# Mutating a minibinder against an NAD(P)-dependent oxidoreductase

The target was an NAD(P)-dependent oxidoreductase from Gammaproteobacteria, possibly a single domain of it: MPVSGGTTGAENGTLSLMAGGKTETIDRLRPLLSHLGKVTRVGEVGAGQLTKLANQIIVAGTLSLLSEAFTLAQRGGADPVKVREALLGGFADSTLLQQQGERMVNQDFKARGAAKWQLKDTRSSVALAEQFGLTLPLTETVNQLLSQMIEAGDGDLDHCAIIRQIQCLNGMTI

The starting design was a 77-residue minibinder: GKEPVEIDLGVDTPVGAIPVDIVDEDGDFDALEKKAAAVVALIKDMLRSLSPEELRAIFDDQAKVDAAVQKYIDENS

Predicted structure:
């Protein structure tokens, strides 16, 4: 498991910075910004924040799918700990299955990234999709699940605790 | 000179990218650079003493970010 990515990375200049803006402006600021980490230009102004939202769509969506997969397997009589182990190294594997999936199956919901902040990002993604005339059905559903999770009082738990909401919908206890 | 000069950043953390906007409305690159230096310094200081969750709470409130940046500029000019 990687040791502290954000905090340690900032001190060692190893964070990833996704920049939107004119190439000349970014290049002139690059020596200064490089004190935080590697600067990658991802497009015009706004593209850095769009990339952040795209990342959060994938993270929130994947955690919701893992929650459903573990819930299905558990209801069917399989041990979610062993289910996760069986998926590692395969086509369904991901950093999210490895790290947050482990926390899910071990019921370790102590916040390392609180669900309330993930909801803020999915709300922003839904609002921007509406502004652009896009329909993002999975993101809309995930946003609703996160809203329900926060209304139930779990907003200060880690974002992997979305499995609690999925299990609640199915009459299961955590 | 006449158009704002700006960049936006997503600073990648274990819980996702933290958004940071750096703008000078008057198109003054030297002012933009001072703001960028303040943002770099603030992120470093906060990451030493704050959890990613605490840091995100501050950077999700643009008024708090703007105030912290201005305070840093005032104290170091």
């Amino acid at each position: 498991m990687p040791v502290s990515g954000g905090t340690t990375g900032a001190e060692n200049g190893t964070l990833s910075l996704m920049a939107g803006g004119k190439t000349e402006t970014i290049d002139r600021l690059r020596p200064l910004l490089s004190h935080l980490g590697k600067v990658t230009r991802v497009g015009e102004v706004g593209a850095g924040q769009l990339t952040k939202l795209a990342n959060q769509i994938i993270v929130a969506g994947t955690l919701s799918l893992l929650s459903e997969a573990f819930t299905l397997a558990q209801r069917g009589g399989a041990d979610p700990v062993k289910v996760r182990e069986a998926l590692l190294g395969g086509f369904a594997d991901s950093t999210l299955l490895q790290q947050q999936g482990e926390r899910m199956v071990n019921q370790d919901f102590k916040a390392r990234g609180a669900a309330k902040w993930q909801l803020k990002d999915t709300r922003s993604s839904v609002a921007l999709a509406e502004q652009f005339g896009l329909t993002l059905p999975l993101t809309e559903t995930v946003n609703q699940l996160l809203s329900q999770m926060i209304e139930a009082g779990d907003g200060d738990l880690d974002h992997c605790a979305i499995i609690r909401q999925i299990q609640c919908l199915n009459g299961m206890t955590i | 000179g006449k158009e704002p000069v700006e960049i936006d950043l997503g600073v990648d953390t274990p819980v996702g990218a933290i958004p940071v906007d750096i703008v000078d409305e008057d198109g003054d690159f030297d002012a933009l650079e001072k703001k960028a230096a303040a943002v770099v310094a603030l992120i470093k200081d906060m990451l030493r003493s704050l959890s990613p969750e605490e840091l995100r709470a501050i950077f999700d409130d643009q008024a708090k970010v703007d105030a912290a940046v201005q305070k840093y500029i005032d104290e170091n000019s």

All structures and binding outcomes here came from computation, and none was measured.

The binder met the site in three places. Its first strand paired with the target strand at S16, M18 and G20, close to target G46, Q49 and K52. Its first helix lay against a greasy patch of target L29, L32, L33 and L36. Its second helix reached target W117 and the charged K120 and D121.

## Variant 1: A37I and E53Q

A37I with E53Q ranked lower than the starting design. Binder A37, in the first helix, had packed against target L32, while E53, in the second, had sat near the like-charged target D156. Removing that charge might have been expected to help, but the variant could not be placed reliably on the target, leaving the cause unresolved.

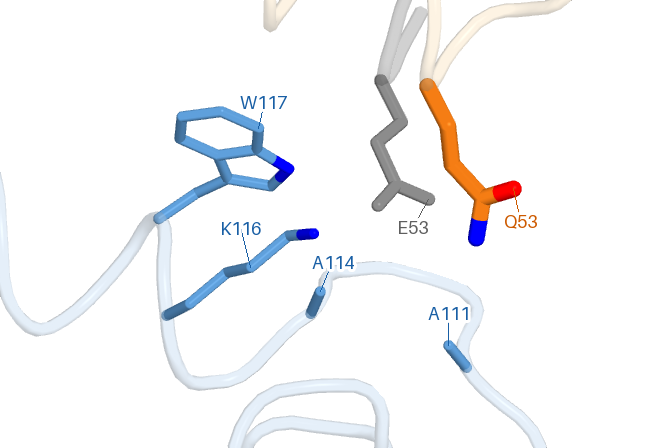
E53Q near target A114, K116 and W117, with the old side chain gray, the new one orange and target residues blue. These views use one predicted model apiece and draw its polar contacts as dashes; the discussion ignores those that don't recur across predictions.

## Variant 2: L32A and D60Q

L32A plus D60Q produced a large predicted loss. Binder L32 had rested on target L29, and D60 had touched target K120 and made a backbone hydrogen bond with it. No trustworthy complex emerged. Alanine offers less hydrophobic surface and glutamine has no charge to attract a lysine, so either could have contributed.

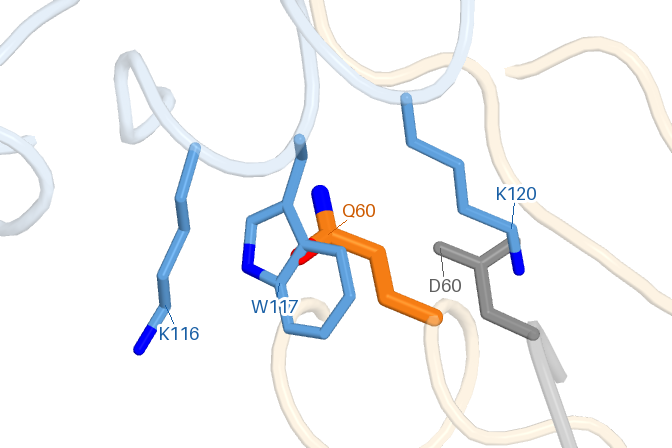
D60Q, overlaid on the earlier design's pose, with target K116, W117 and K120.

## Variant 3: V5A and A17G

The combination of V5A and A17G ranked far lower. Binder V5, on the first strand, had packed against target T25, and A17, on the second, against target K52. The variant's binding position was uncertain. Both mutations trimmed a contacting side chain, and both tend to make strands less stable, which may explain the result.

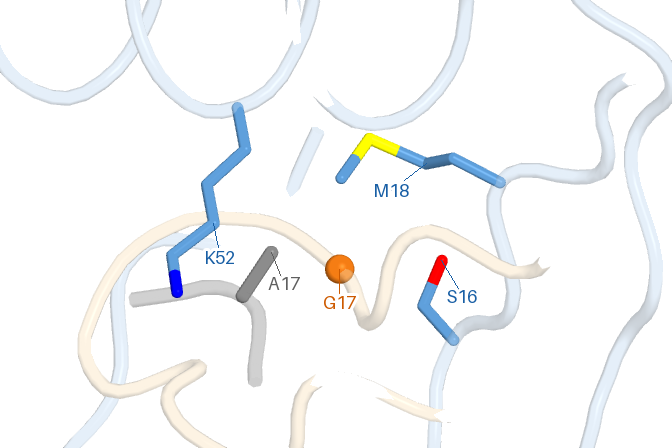
A17G with target S16, M18 and K52.

## Variant 4: R48E

R48E was predicted to be tolerated, ranking about level with the starting design, which was retained. Binder R48, in the first helix, had formed a salt bridge with target E11, whereas the glutamate found no lasting partner. Since even charge reversal made little difference, that bridge probably contributed little.

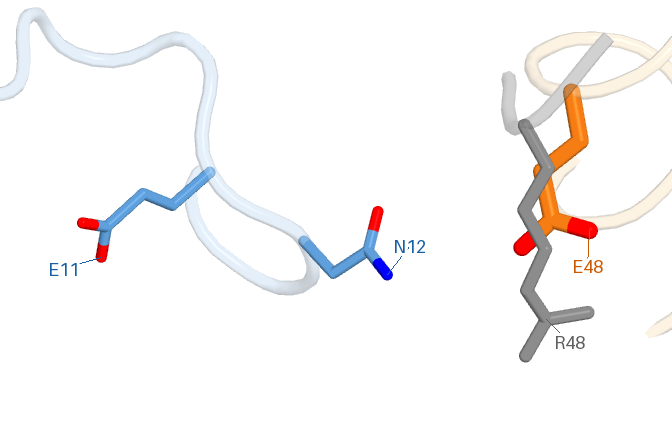
R48E beside target E11 and N12.

## Variant 5: L9V and P14L

Together, L9V and P14L were predicted to be damaging. Binder L9 had reached from the first strand to target A19 and L33, and loop residue P14 had grazed target G6. Neither replacement held a consistent contact. The binder shifted, with its E6 leaving target V45 and its I7 leaving target T25 and L29. Valine may have been too short to anchor the strand, although losing proline could also have loosened the loop.

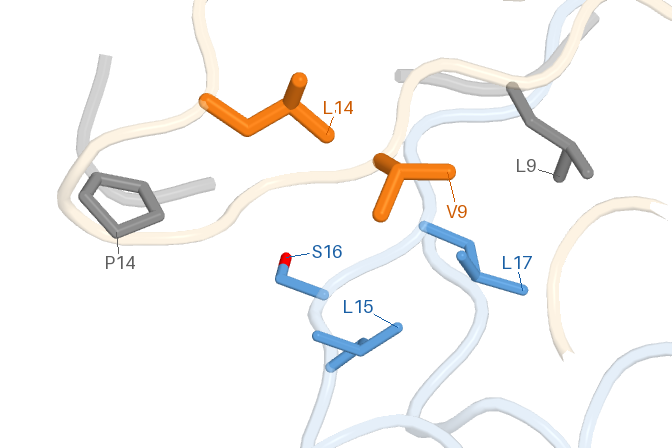
L9V and P14L with target L15, S16 and L17, the old binder superimposed on the new pose.

## Variant 6: V15A and D60E

V15A with D60E gave a predicted gain and became the best design so far. Binder loop position 15 stayed peripheral, brushing target R112 before and both R112 and G113 afterward. E60 kept the aspartate's contacts with target K120, added salt bridges to target K52 and K120, and packed against target W117, though it also approached the like-charged D121.

Binder E53 gained hydrogen bonds to target W117 and the A114 backbone, while binder P19 and K44 lost their packing on target Q49 and H35, respectively. Glutamate's extra methylene plausibly brought the charge within reach of the lysines, but its effect was not separated from that of V15A.

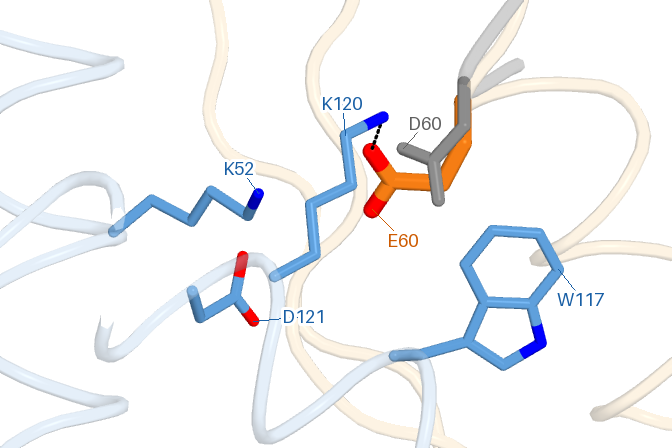
D60E among target K52, W117, K120 and D121.

## Variant 7: I7V and V11Y

I7V and V11Y, both on the first strand, ranked far below the best design so far. Binder I7 had packed against target T25 and L29, but valine only skimmed target A19 and G20. Y11 touched target L15, as V11 had. The binder moved, breaking the links from its E53 to target A114 and its E60 to target K52. A shorter anchor at 7, a bulky ring at 11, or both could have displaced it.

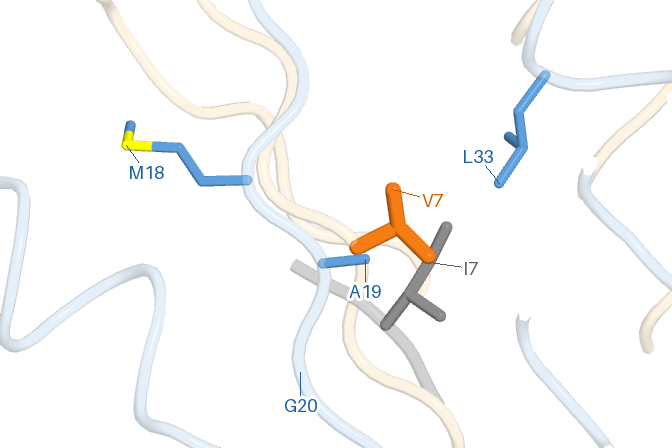
I7V with target M18, A19, G20 and L33, the old binder superimposed on the new pose.

## Variant 8: R56M and E60T

A predicted loss followed R56M and E60T in the second helix. Binder R56 had hydrogen-bonded to the backbone of target W117 and paired with target D121, despite lying near the positive target K52. E60 had bridged to target K52 and K120. Both replacements kept only packing on W117, and binder E53 lost its hydrogen bonds too. Covering the tryptophan apparently did not make up for losing the polar network.

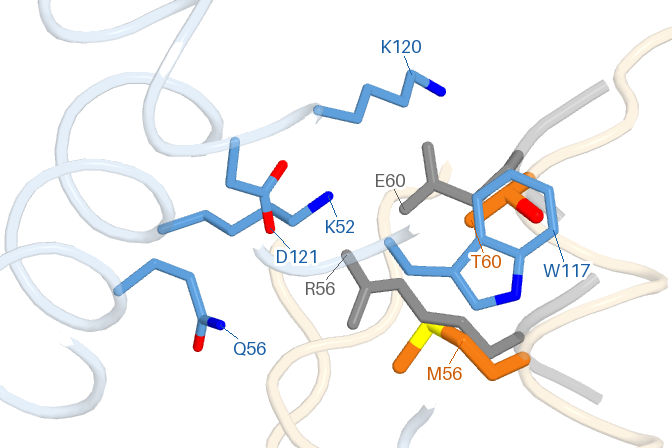
R56M and E60T with target K52, Q56, W117, K120 and D121.

## Variant 9: D12Y and A37Y

D12Y plus A37Y left the ranking essentially unchanged and was not carried forward. Binder Y12 preserved the backbone pairing and packing with target S16 and also reached target M18 and N55. Y37 packed on target L32, as alanine had, and that leucine traded its contact with binder E33 for one with V40. Both positions seemed to have room for a ring, so bulk alone at 37 was an unlikely explanation for variant 1.

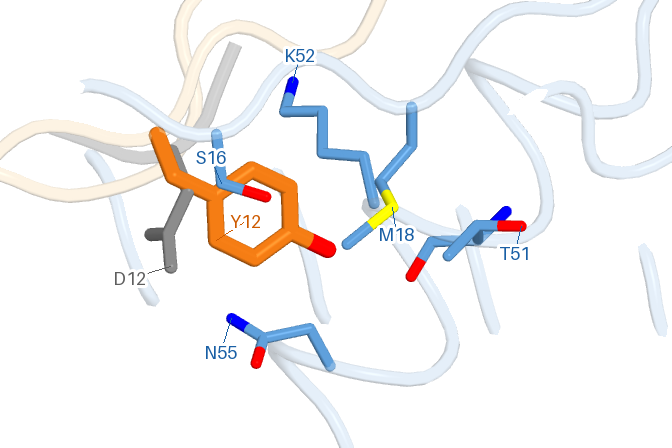
D12Y with target S16, M18, T51, K52 and N55.

## Variant 10: D8G and P14Q

With D8G and P14Q, the design ranked lower. Binder D8 had paired its backbone with target G20, packed on G20 and G46, and hydrogen-bonded to the target backbone at G46, G48 and Q49. Glycine retained only the strand pairing. Binder position 14 remained marginal, grazing target Q99 instead of R112.

Target G48 and Q49 lie at the start of a helix, where exposed backbone NH groups suit a carboxylate. Losing that cap was a likely cause, although this variant, like variant 5, also removed the loop proline.

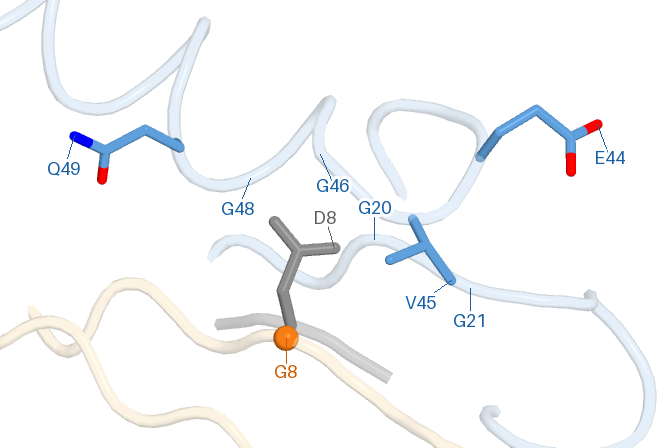
D8G with target G20, V45, G46, G48 and Q49.

## Variant 11: F29L and S51R

F29L with S51R was predicted to be advantageous, and this became the best design so far. In the first helix, binder F29 had packed on target R28, whereas leucine only brushed T25 and R28. Binder loop position 51 had no persistent contact before or after.

Elsewhere, binder E33 formed a salt bridge with target R28, V5 packed on target T25 and A17 on target Q56. Removing the ring may have freed R28 for that bridge, though neither mutation was tested alone. The gain came despite losing binder E53's hydrogen bonds and the bridge from E60 to target K52, suggesting that these were dispensable.

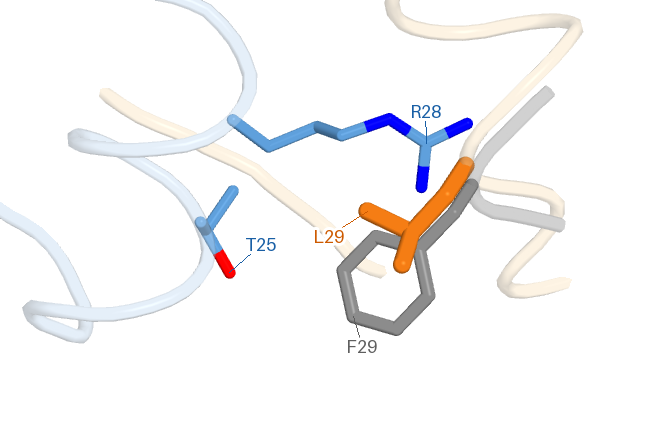
F29L beside target T25 and R28.

## Variant 12: G10M

G10M on its own was predicted to be damaging. Binder G10 had paired through its backbone with target M18. Methionine kept that bond and added packing on target M18, T51, K52 and N55. However, binder A17 lost contact with target Q56, and E60 stopped packing on target K120. The new side chain may have wedged into a space better left to glycine, disturbing other contacts.

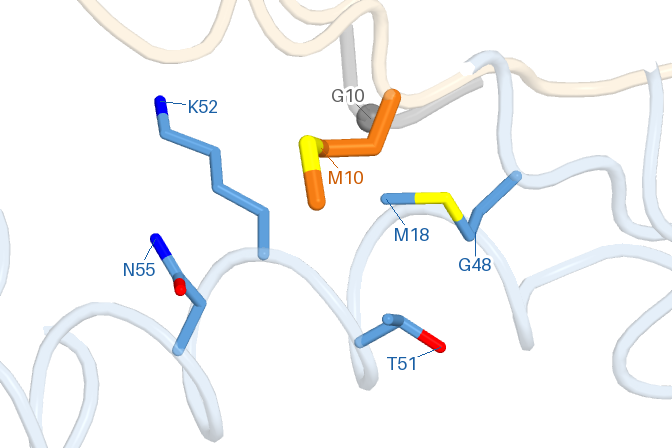
G10M among target M18, G48, T51, K52 and N55.

## Variant 13: P19S

P19S ranked higher and took over as the best design so far. On the binder's second strand, proline had packed against target K52, while serine hydrogen-bonded to target Q49. Binder D8 exchanged packing on target G20 for another hydrogen bond to its backbone, and E60 regained its backbone bond with target K120. Binder R56 lost both its bridge to target D121 and its unfavorable closeness to K52.

As the only mutation, P19S accounted for the predicted gain. Its hydroxyl probably suited this polar surface, and restoring a backbone NH may have helped the strand.

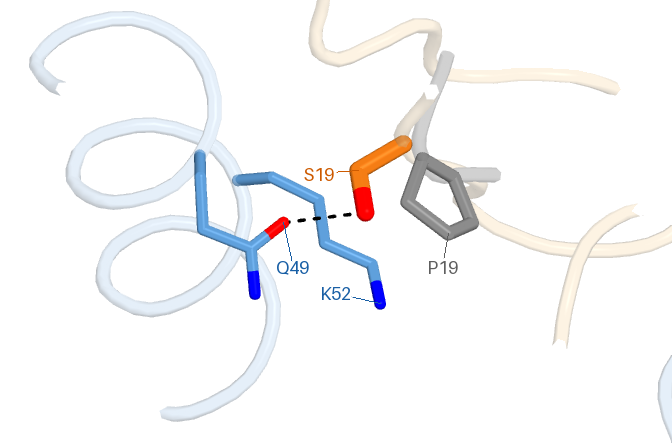
P19S with target Q49 and K52.

## Variant 14: D8W and I18D

D8W and I18D brought a large predicted loss. Binder D8 had been hydrogen-bonded to the target backbone at G20, G46, G48 and Q49, while I18, on the second strand, had only grazed target K52. No dependable pose was found. Tryptophan, like glycine earlier, could not supply a carboxylate cap, but putting a charge at 18 might also have destabilized the binder's fold.

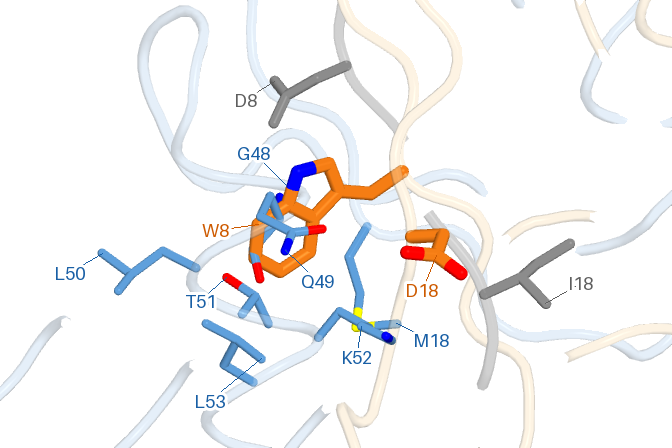
D8W and I18D, overlaid on the earlier design's pose, with target M18, G48, Q49 and K52.

## Variant 15: V5K and E60F

V5K paired with E60F ranked much lower. Lysine failed to keep binder V5's packing on target T25. Phenylalanine still touched target W117 but lost E60's salt bridge and backbone bond with target K120. Binder V11 also left target L15. As with threonine at 60, contact with the tryptophan seemed a poor substitute for the acid, although V5K could have shared the blame.

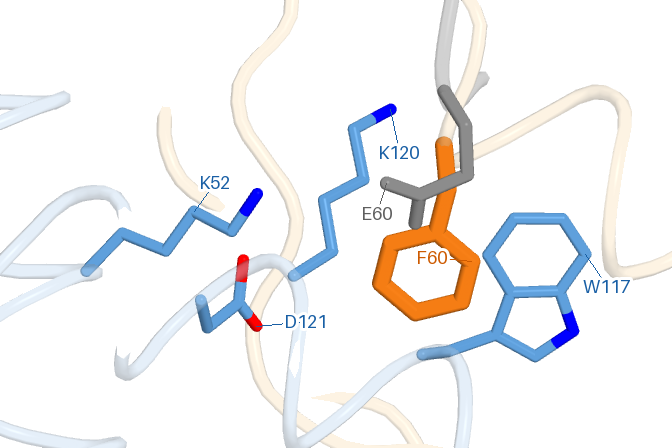
E60F with target K52, W117, K120 and D121.

## Variant 16: L29Y and V40A

L29Y with V40A, both in the first helix, was predicted to be severely damaging. Binder L29 had lightly touched target T25 and R28, and V40 had packed against target L33 and L36. The variant could not be positioned with confidence. Alanine may have left a gap over the leucines, and tyrosine put a ring back beside R28, but their effects could not be separated.

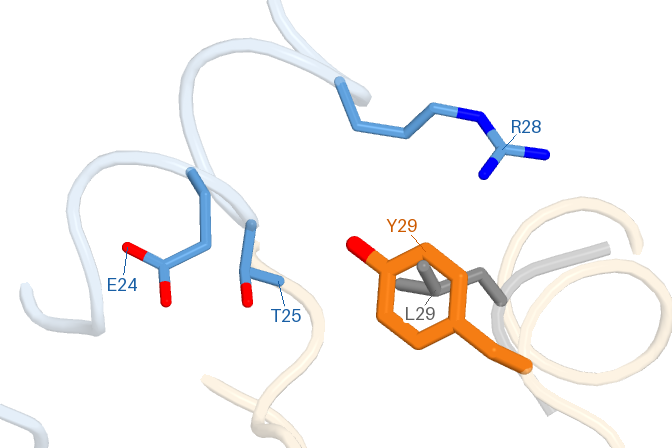
L29Y, overlaid on the earlier design's pose, with target E24, T25 and R28.

## Variant 17: L9F

L9F resulted in a predicted loss. Phenylalanine kept binder L9's packing on target A19 and L33 and added target L17. But binder V11 lost its own contact with L17, I7 moved from target T25 to I26, and D8 lost a hydrogen bond to target G20. The ring seemed to crowd its strand neighbors. Considered with the valine variant, this suggested that leucine was about the right size.

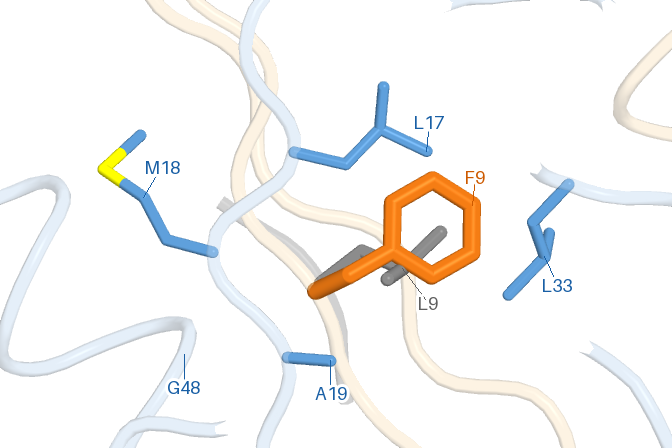
L9F among target L17, M18, A19, L33 and G48.

## The best design overall

Variant 13 finished on top, carrying V15A, P19S, F29L, S51R and D60E: GKEPVEIDLGVDTPAGAISVDIVDEDGDLDALEKKAAAVVALIKDMLRSLRPEELRAIFEDQAKVDAAVQKYIDENS

It ranked far higher than the starting design, and its interface was predicted with confidence.

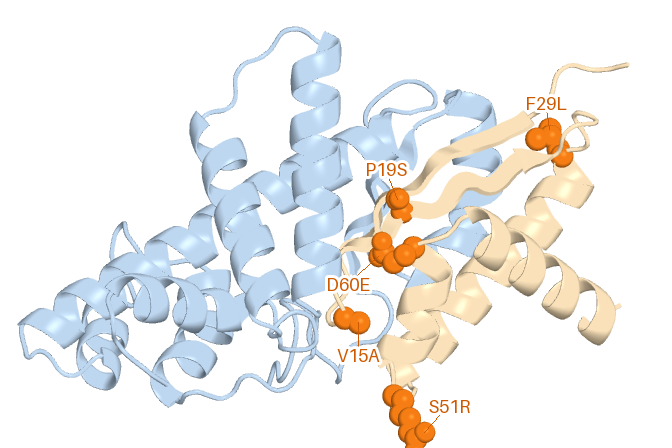
The final complex, with the target pale blue, the binder pale orange and the side chains that differ from the start as orange spheres.

## What the predictions favor for this target

The predictions favored a binder strand paired with target S16, M18 and G20. Along it, they preferred aspartate at 8 for the target backbone around G46 to Q49, glycine at 10, and aliphatic V5, I7 and L9 against target T25, L29, A19 and L33. On the second strand, serine at 19 suited target Q49.

In the first helix, the best design kept hydrophobic L32 and V40 over the target's leucine patch, with leucine at 29 and acidic D30 and E33 beside target R28. In the second, R56, A57 and E60 covered target W117, and the glutamate paired with target K120. Binder positions 12, 37 and 48 appeared more permissive.

The clearest things to avoid were added bulk at binder positions 9 and 10, each tested alone, where extra contacts still ranked lower. Paired mutations also argued, less directly, against shrinking the hydrophobic anchors, removing the acids at 8 and 60, or replacing the loop proline at 14.